Interviewer: The binder covers a patch of strands and loops, with nonpolar side chains bordered by glutamates, on a Cupin 2 conserved barrel domain protein from Methanomicrobiaceae.

The target sequence is: MKPAVIRREEGVNLEKRGVRMRVYTAEGAPAGVVYQETESGHAEEFCHEKSAFIYYIVEGEGIYVIDGVEHRVRPGDVVVVPPGNSIYFRGRLRQVLVTVPPWEESGERHIRDVEV

The starting minibinder, 76 residues long, is: SERRERERLLRRLVRYFRDAGIDTDQVDDAAERAIERGVDPDVLRRLVAEAERHPSSSMAQAQLFDALLRAIRRAQ

How do they meet?

Designer: All the structures and binding outcomes here are computed, and none is measured. A binder loop pairs with a target strand through backbone hydrogen bonds, G21 to target E15 and D23 to target N13. Binder helix 4 lies across target V12, L14, V23 and W103. Each mutant is compared with the template, meaning the best design so far.

Interviewer: Take V48L/F65M/R73K. On helix 4, F65 touches target V12, while R73, like V48 on helix 3, has no lasting contact. What happens?

Designer: The mutant is more likely to bind, by the model, and becomes the template. M65 still touches V12, K73 forms a salt bridge with target E10, and L48 stays off the target. The new charge pair or the flexible methionine may help, but their effects cannot be separated.

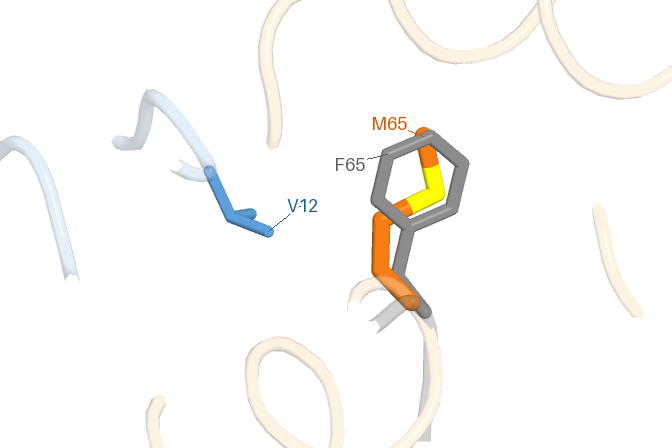
F65M beside target V12, with the old side chain gray, the new one orange and target residues blue. Dashes in these pictures mark polar contacts in a single prediction; the description keeps to bonds found in a majority of the models.

Interviewer: What about S58A, where the helix 4 serine rests against target K16?

Designer: Predicted binding is about as likely as before, so S58 stays. Alanine also reaches K16, which suggests that the hydroxyl contributes little.

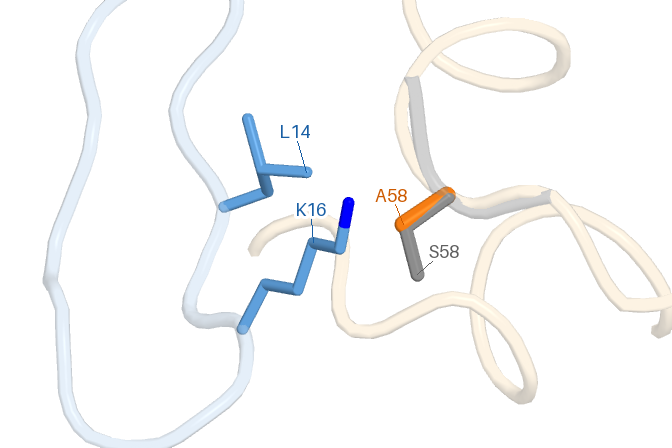
S58A with target L14 and K16.

Interviewer: Its neighbor M59 lies against target V23 and W103. How does M59F fare?

Designer: The model makes it less likely to bind. Phenylalanine keeps both partners and adds target M21 and V34, so the contacts alone don't explain the loss. Perhaps a flexible chain fits this nonpolar site more comfortably than a rigid ring.

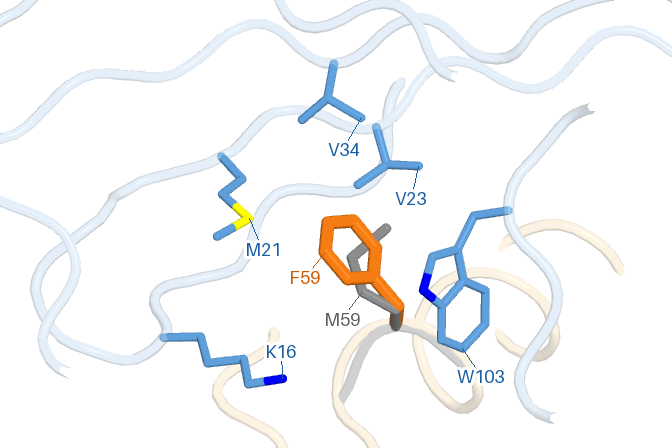
M59F among target M21, V23, V34 and W103.

Interviewer: Further along helix 4, R70 has a salt bridge with target E27. What does R70L do?

Designer: It leaves the modelled likelihood of binding about the same, and the template keeps R70. Leucine makes no steady target contact, so that salt bridge seems dispensable, as charge pairs exposed to water often are.

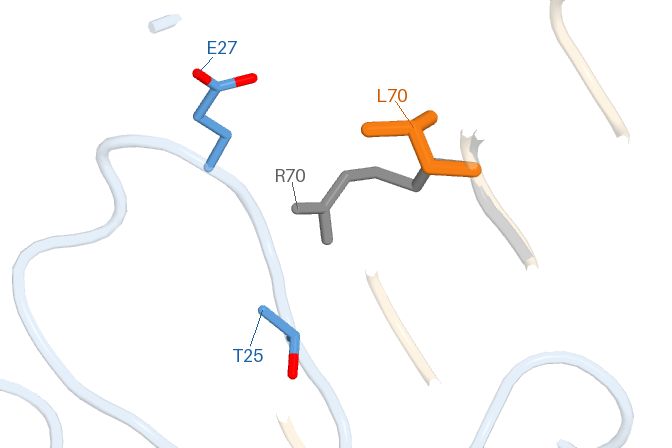
R70L near target T25 and E27.

Interviewer: Consider D23S/Q26L/A60N. D23 pairs with target N13, Q26 on helix 2 hydrogen-bonds to the backbone of target G11 and N13, and A60 on helix 4 touches target W103 and E105.

Designer: This mutant is far less likely to bind, by the model. N60 keeps alanine's partners, but S23 and L26 lose hold of the target, and binder G21 loses its bond to E15. Disrupted strand pairing is a plausible cause, since leucine's side chain cannot hydrogen-bond, though no mutation is isolated.

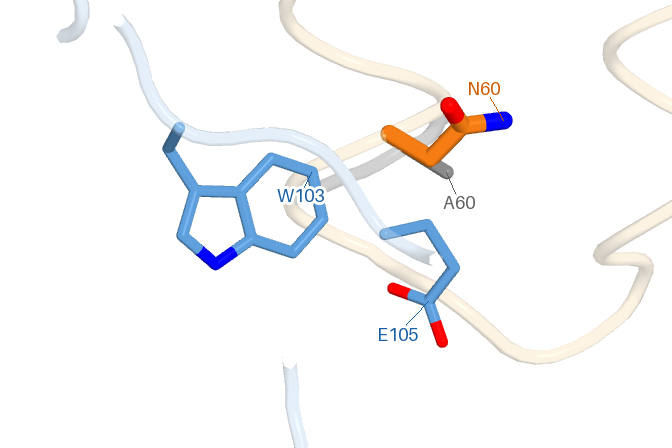
A60N beside target W103 and E105.

Interviewer: And D66G? That helix 4 aspartate sits against target T25.

Designer: Binding becomes more likely in the prediction, and D66G joins the template. Glycine only grazes target V12 and T25, but binder A62 now meets target V12 and V23, and binder L69 reaches target E10. Glycine usually costs a helix some stability, yet removing this side chain may let the helix settle closer. It also removes a negative charge near an acidic surface.

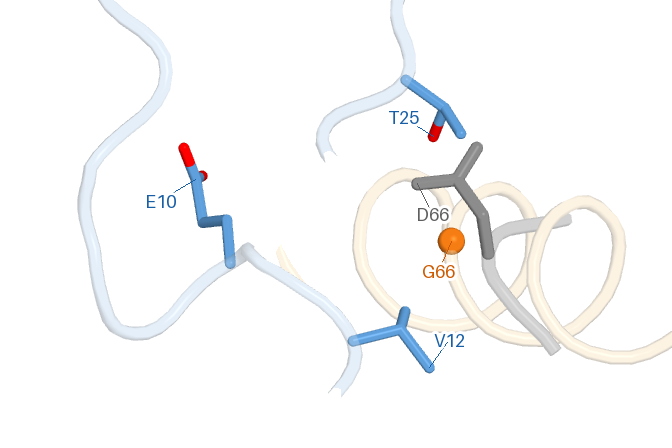
D66G with target E10, V12 and T25.

Interviewer: What of M59F/G66P/L69R, all on helix 4? M59 touches target V23 and W103, G66 skims V12 and T25, and L69 meets E10.

Designer: By the model, it is far less likely to bind. No reliable bound arrangement emerges, so there are no contacts to interpret. Proline may distort the helix, but M59F is already unfavorable alone, and the share of L69R is unknown.

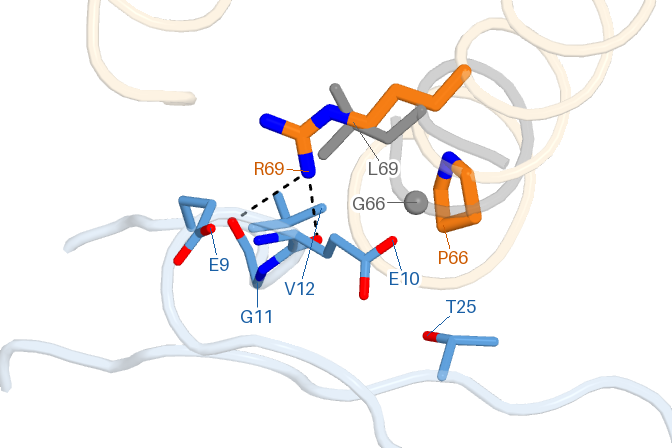
L69R and G66P with target E9, E10, G11, V12 and T25.

Interviewer: V43I changes a helix 3 residue with no steady target contact. Does it matter?

Designer: The computed chance of binding hardly moves, and V43 stays. Isoleucine also remains off the target, although binder Q26 gains a contact with target N13. A conservative change outside the interface appears to be tolerated.

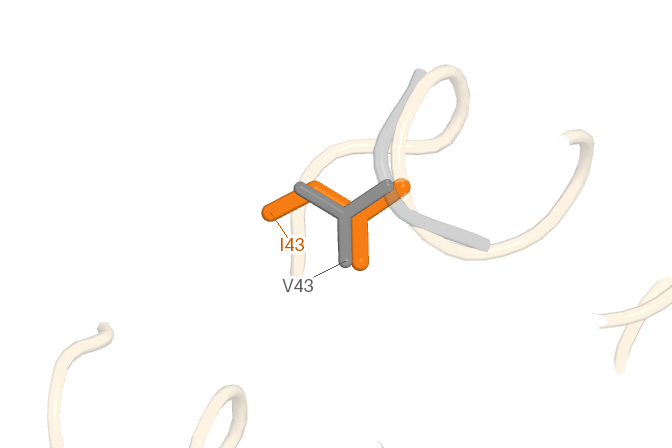
V43I, with no target residue close enough to draw.

Interviewer: How about G66Y, at the glycine that brushes target V12 and T25?

Designer: That mutant comes out far less likely to bind in the model. Tyrosine touches T25, but binder A62 loses target V23, L69 loses E10, and R70 loses a hydrogen bond to the T25 backbone. The ring probably props the helix away, consistent with glycine's advantage over aspartate.

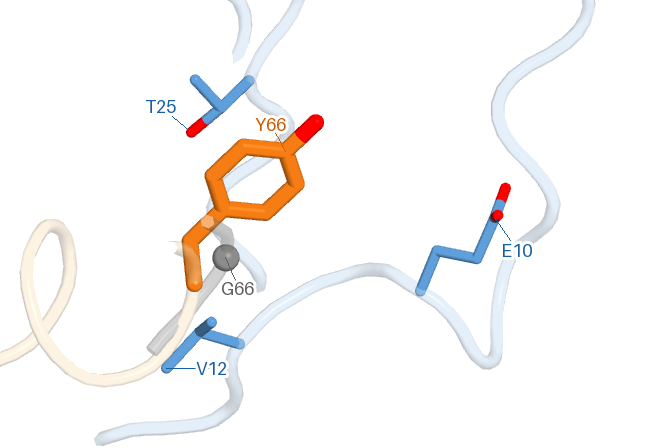
G66Y with target E10, V12 and T25.

Interviewer: M59H replaces the methionine lying on target V23 and W103. What follows?

Designer: A large drop in the predicted likelihood of binding. Histidine keeps only W103, binder A62 also loses V23, and binder Q63 loses its hydrogen bond to the W103 backbone. A polar ring seems poorly suited to this greasy site, and neither ring tried here matches methionine.

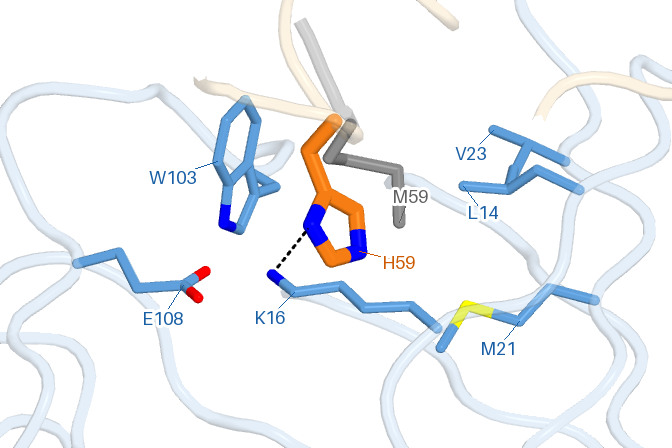
M59H among target L14, M21, V23 and W103.

Interviewer: In the binder's pairing loop, I22 touches target V12. What does I22L give?

Designer: The mutant is about equally likely to bind, by the model, so I22 remains. Leucine keeps V12 and adds target L14. An aliphatic side chain of the same size apparently does the same job.

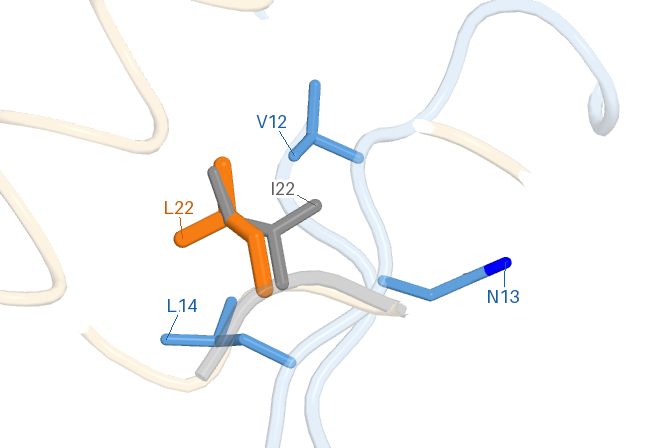
I22L beside target V12, N13 and L14.

Interviewer: Now Q26W/M59F/R74H. Q26 bonds to the backbone of target G11 and N13, M59 touches V23 and W103, and R74 on helix 4 has a salt bridge with target E27.

Designer: The model finds binding far less likely. W26 leans on target V12 without glutamine's hydrogen bonds, F59 again adds M21 and V34, and H74 loses E27. Binder G21 and D23 also lose their backbone bonds. That unpairing may compound the cost of M59F, but the blame cannot be divided.

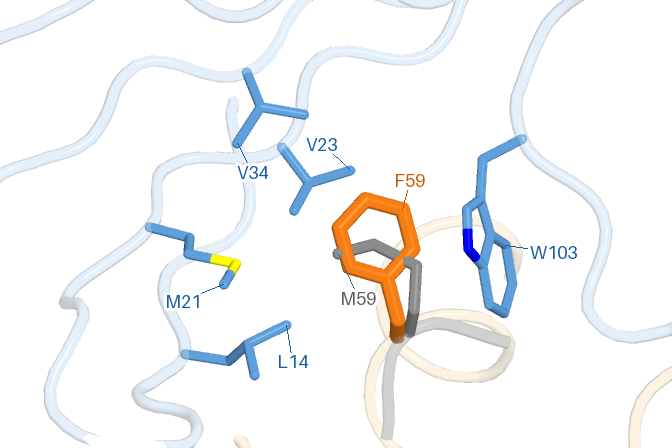
M59F with target L14, M21, V23, V34 and W103.

Interviewer: In I22M/D23Y/L69H, the old residues meet target V12, N13 and E10, respectively. How does it compare?

Designer: It is predicted to be far less likely to bind than the template. Each new residue touches the same partner, but Y23 lacks the backbone hydrogen bond to N13. Side-chain contact may be a poor substitute for strand pairing, although the other mutations could contribute.

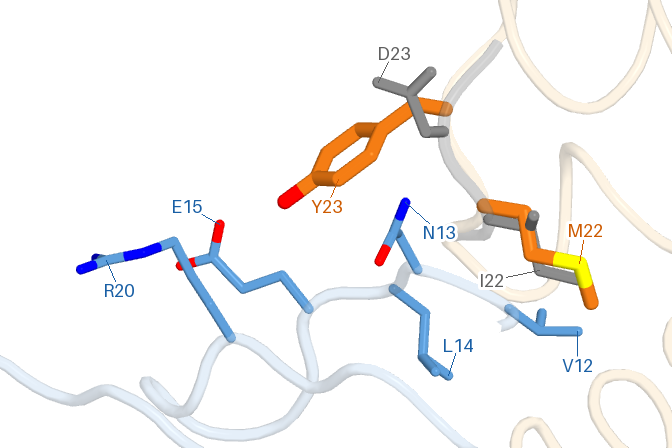
I22M and D23Y along target V12, N13, L14 and E15.

Interviewer: Back on helix 4, M65 rests on target V12. What about M65Y?

Designer: The modelled chance of binding falls sharply. Tyrosine still touches V12, but binder A62 trades target V12 and V23 for L14. A bulky ring may shift the helix, which would fit A62 also touching L14 in the starting design, with its F65.

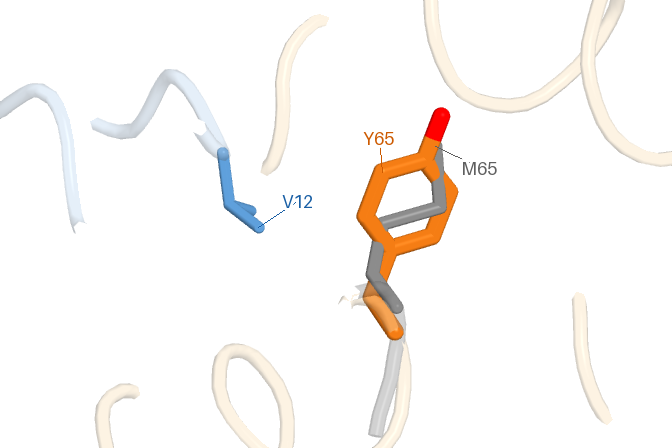
M65Y beside target V12.

Interviewer: In this template, S58 touches target L14. What happens with S58R?

Designer: It is less likely to bind, by the model. Arginine reaches target K16 and hydrogen-bonds to the E15 backbone, while binder G21 loses its own bond to E15 and A62 loses target V12. The long side chain may compete with the pairing loop in a way that the small alanine does not.

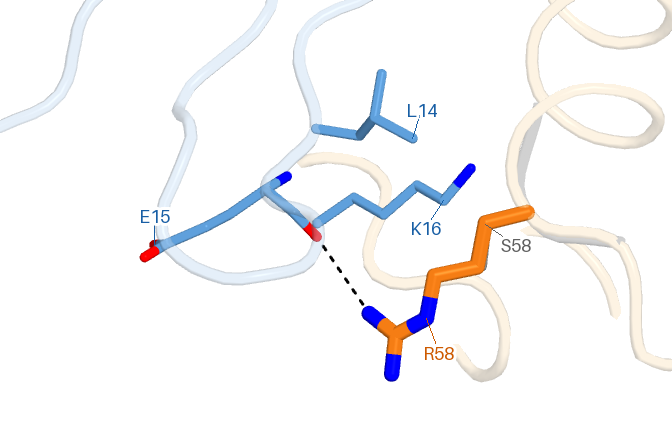
S58R with target L14, E15 and K16.

Interviewer: And I22Y, at the loop isoleucine that contacts target V12?

Designer: Here the prediction is that binding is far less likely. The binder has no dependable placement, so contacts cannot explain why. Since leucine is tolerated, tyrosine may be too large or too polar for this spot.

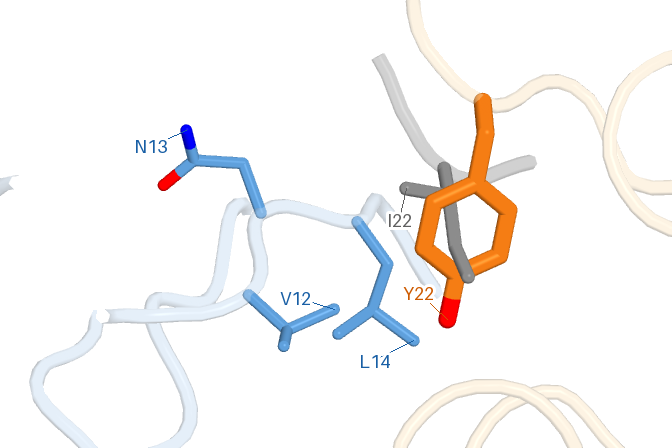
I22Y near target V12, N13 and L14.

Interviewer: Q26H changes the glutamine bonded to the backbone of target G11 and N13. How does it do?

Designer: The model rates it less likely to bind. Histidine only skims target E9 and G11, glutamine's hydrogen bonds disappear, and binder G21 loses its bond to E15. The reach and geometry of the amide probably help hold the loop against the strand.

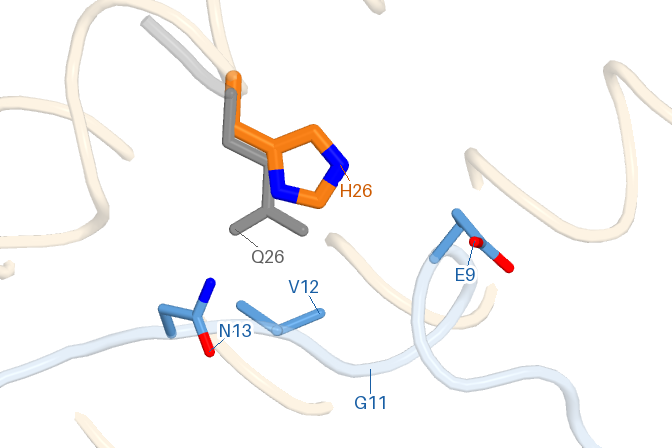
Q26H with target E9, G11, V12 and N13.

Interviewer: Which design is best overall?

Designer: The template carrying V48L/F65M/D66G/R73K. By the model, it is far more likely to bind than the start, and its interface is predicted with confidence.

Its sequence is: SERRERERLLRRLVRYFRDAGIDTDQVDDAAERAIERGVDPDVLRRLLAEAERHPSSSMAQAQLMGALLRAIKRAQ

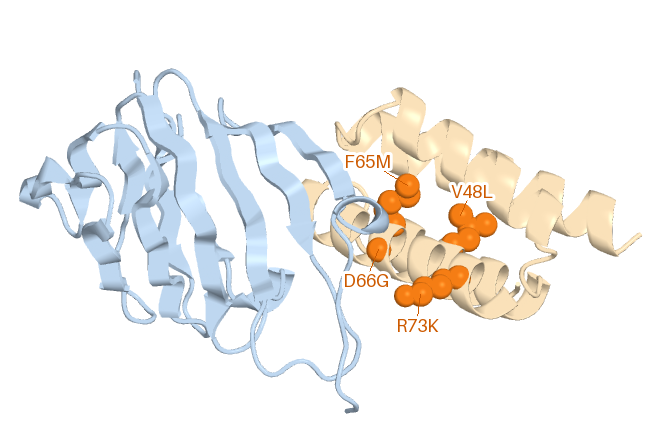
The final complex, with the target pale blue, the binder pale orange and side chains that differ from the start as orange spheres.

Interviewer: So what does this target want from a binder?

Designer: The predictions favor a loop paired with the target's strand, binder G21 to E15 and D23 to N13, supported by glutamine at 26. Position 22 suits isoleucine or leucine against target V12.

They also favor a closely seated helix 4. That means methionine at 59 against target V23 and W103, methionine at 65 against V12, and glycine at 66. Binder A62 and the bond from Q63 to the W103 backbone accompany that fit, though neither residue is varied. Around the edge, binder K73 and R74 pair with target E10 and E27, but their individual value is unproven.

The predictions argue against aromatic rings at 59, tyrosine at 22, 65 or 66, arginine at 58 and histidine at 26. On this surface, a larger side chain can gain contacts of its own while costing its neighbors theirs, so the favored designs preserve both the strand pairing and the close fit of the helix.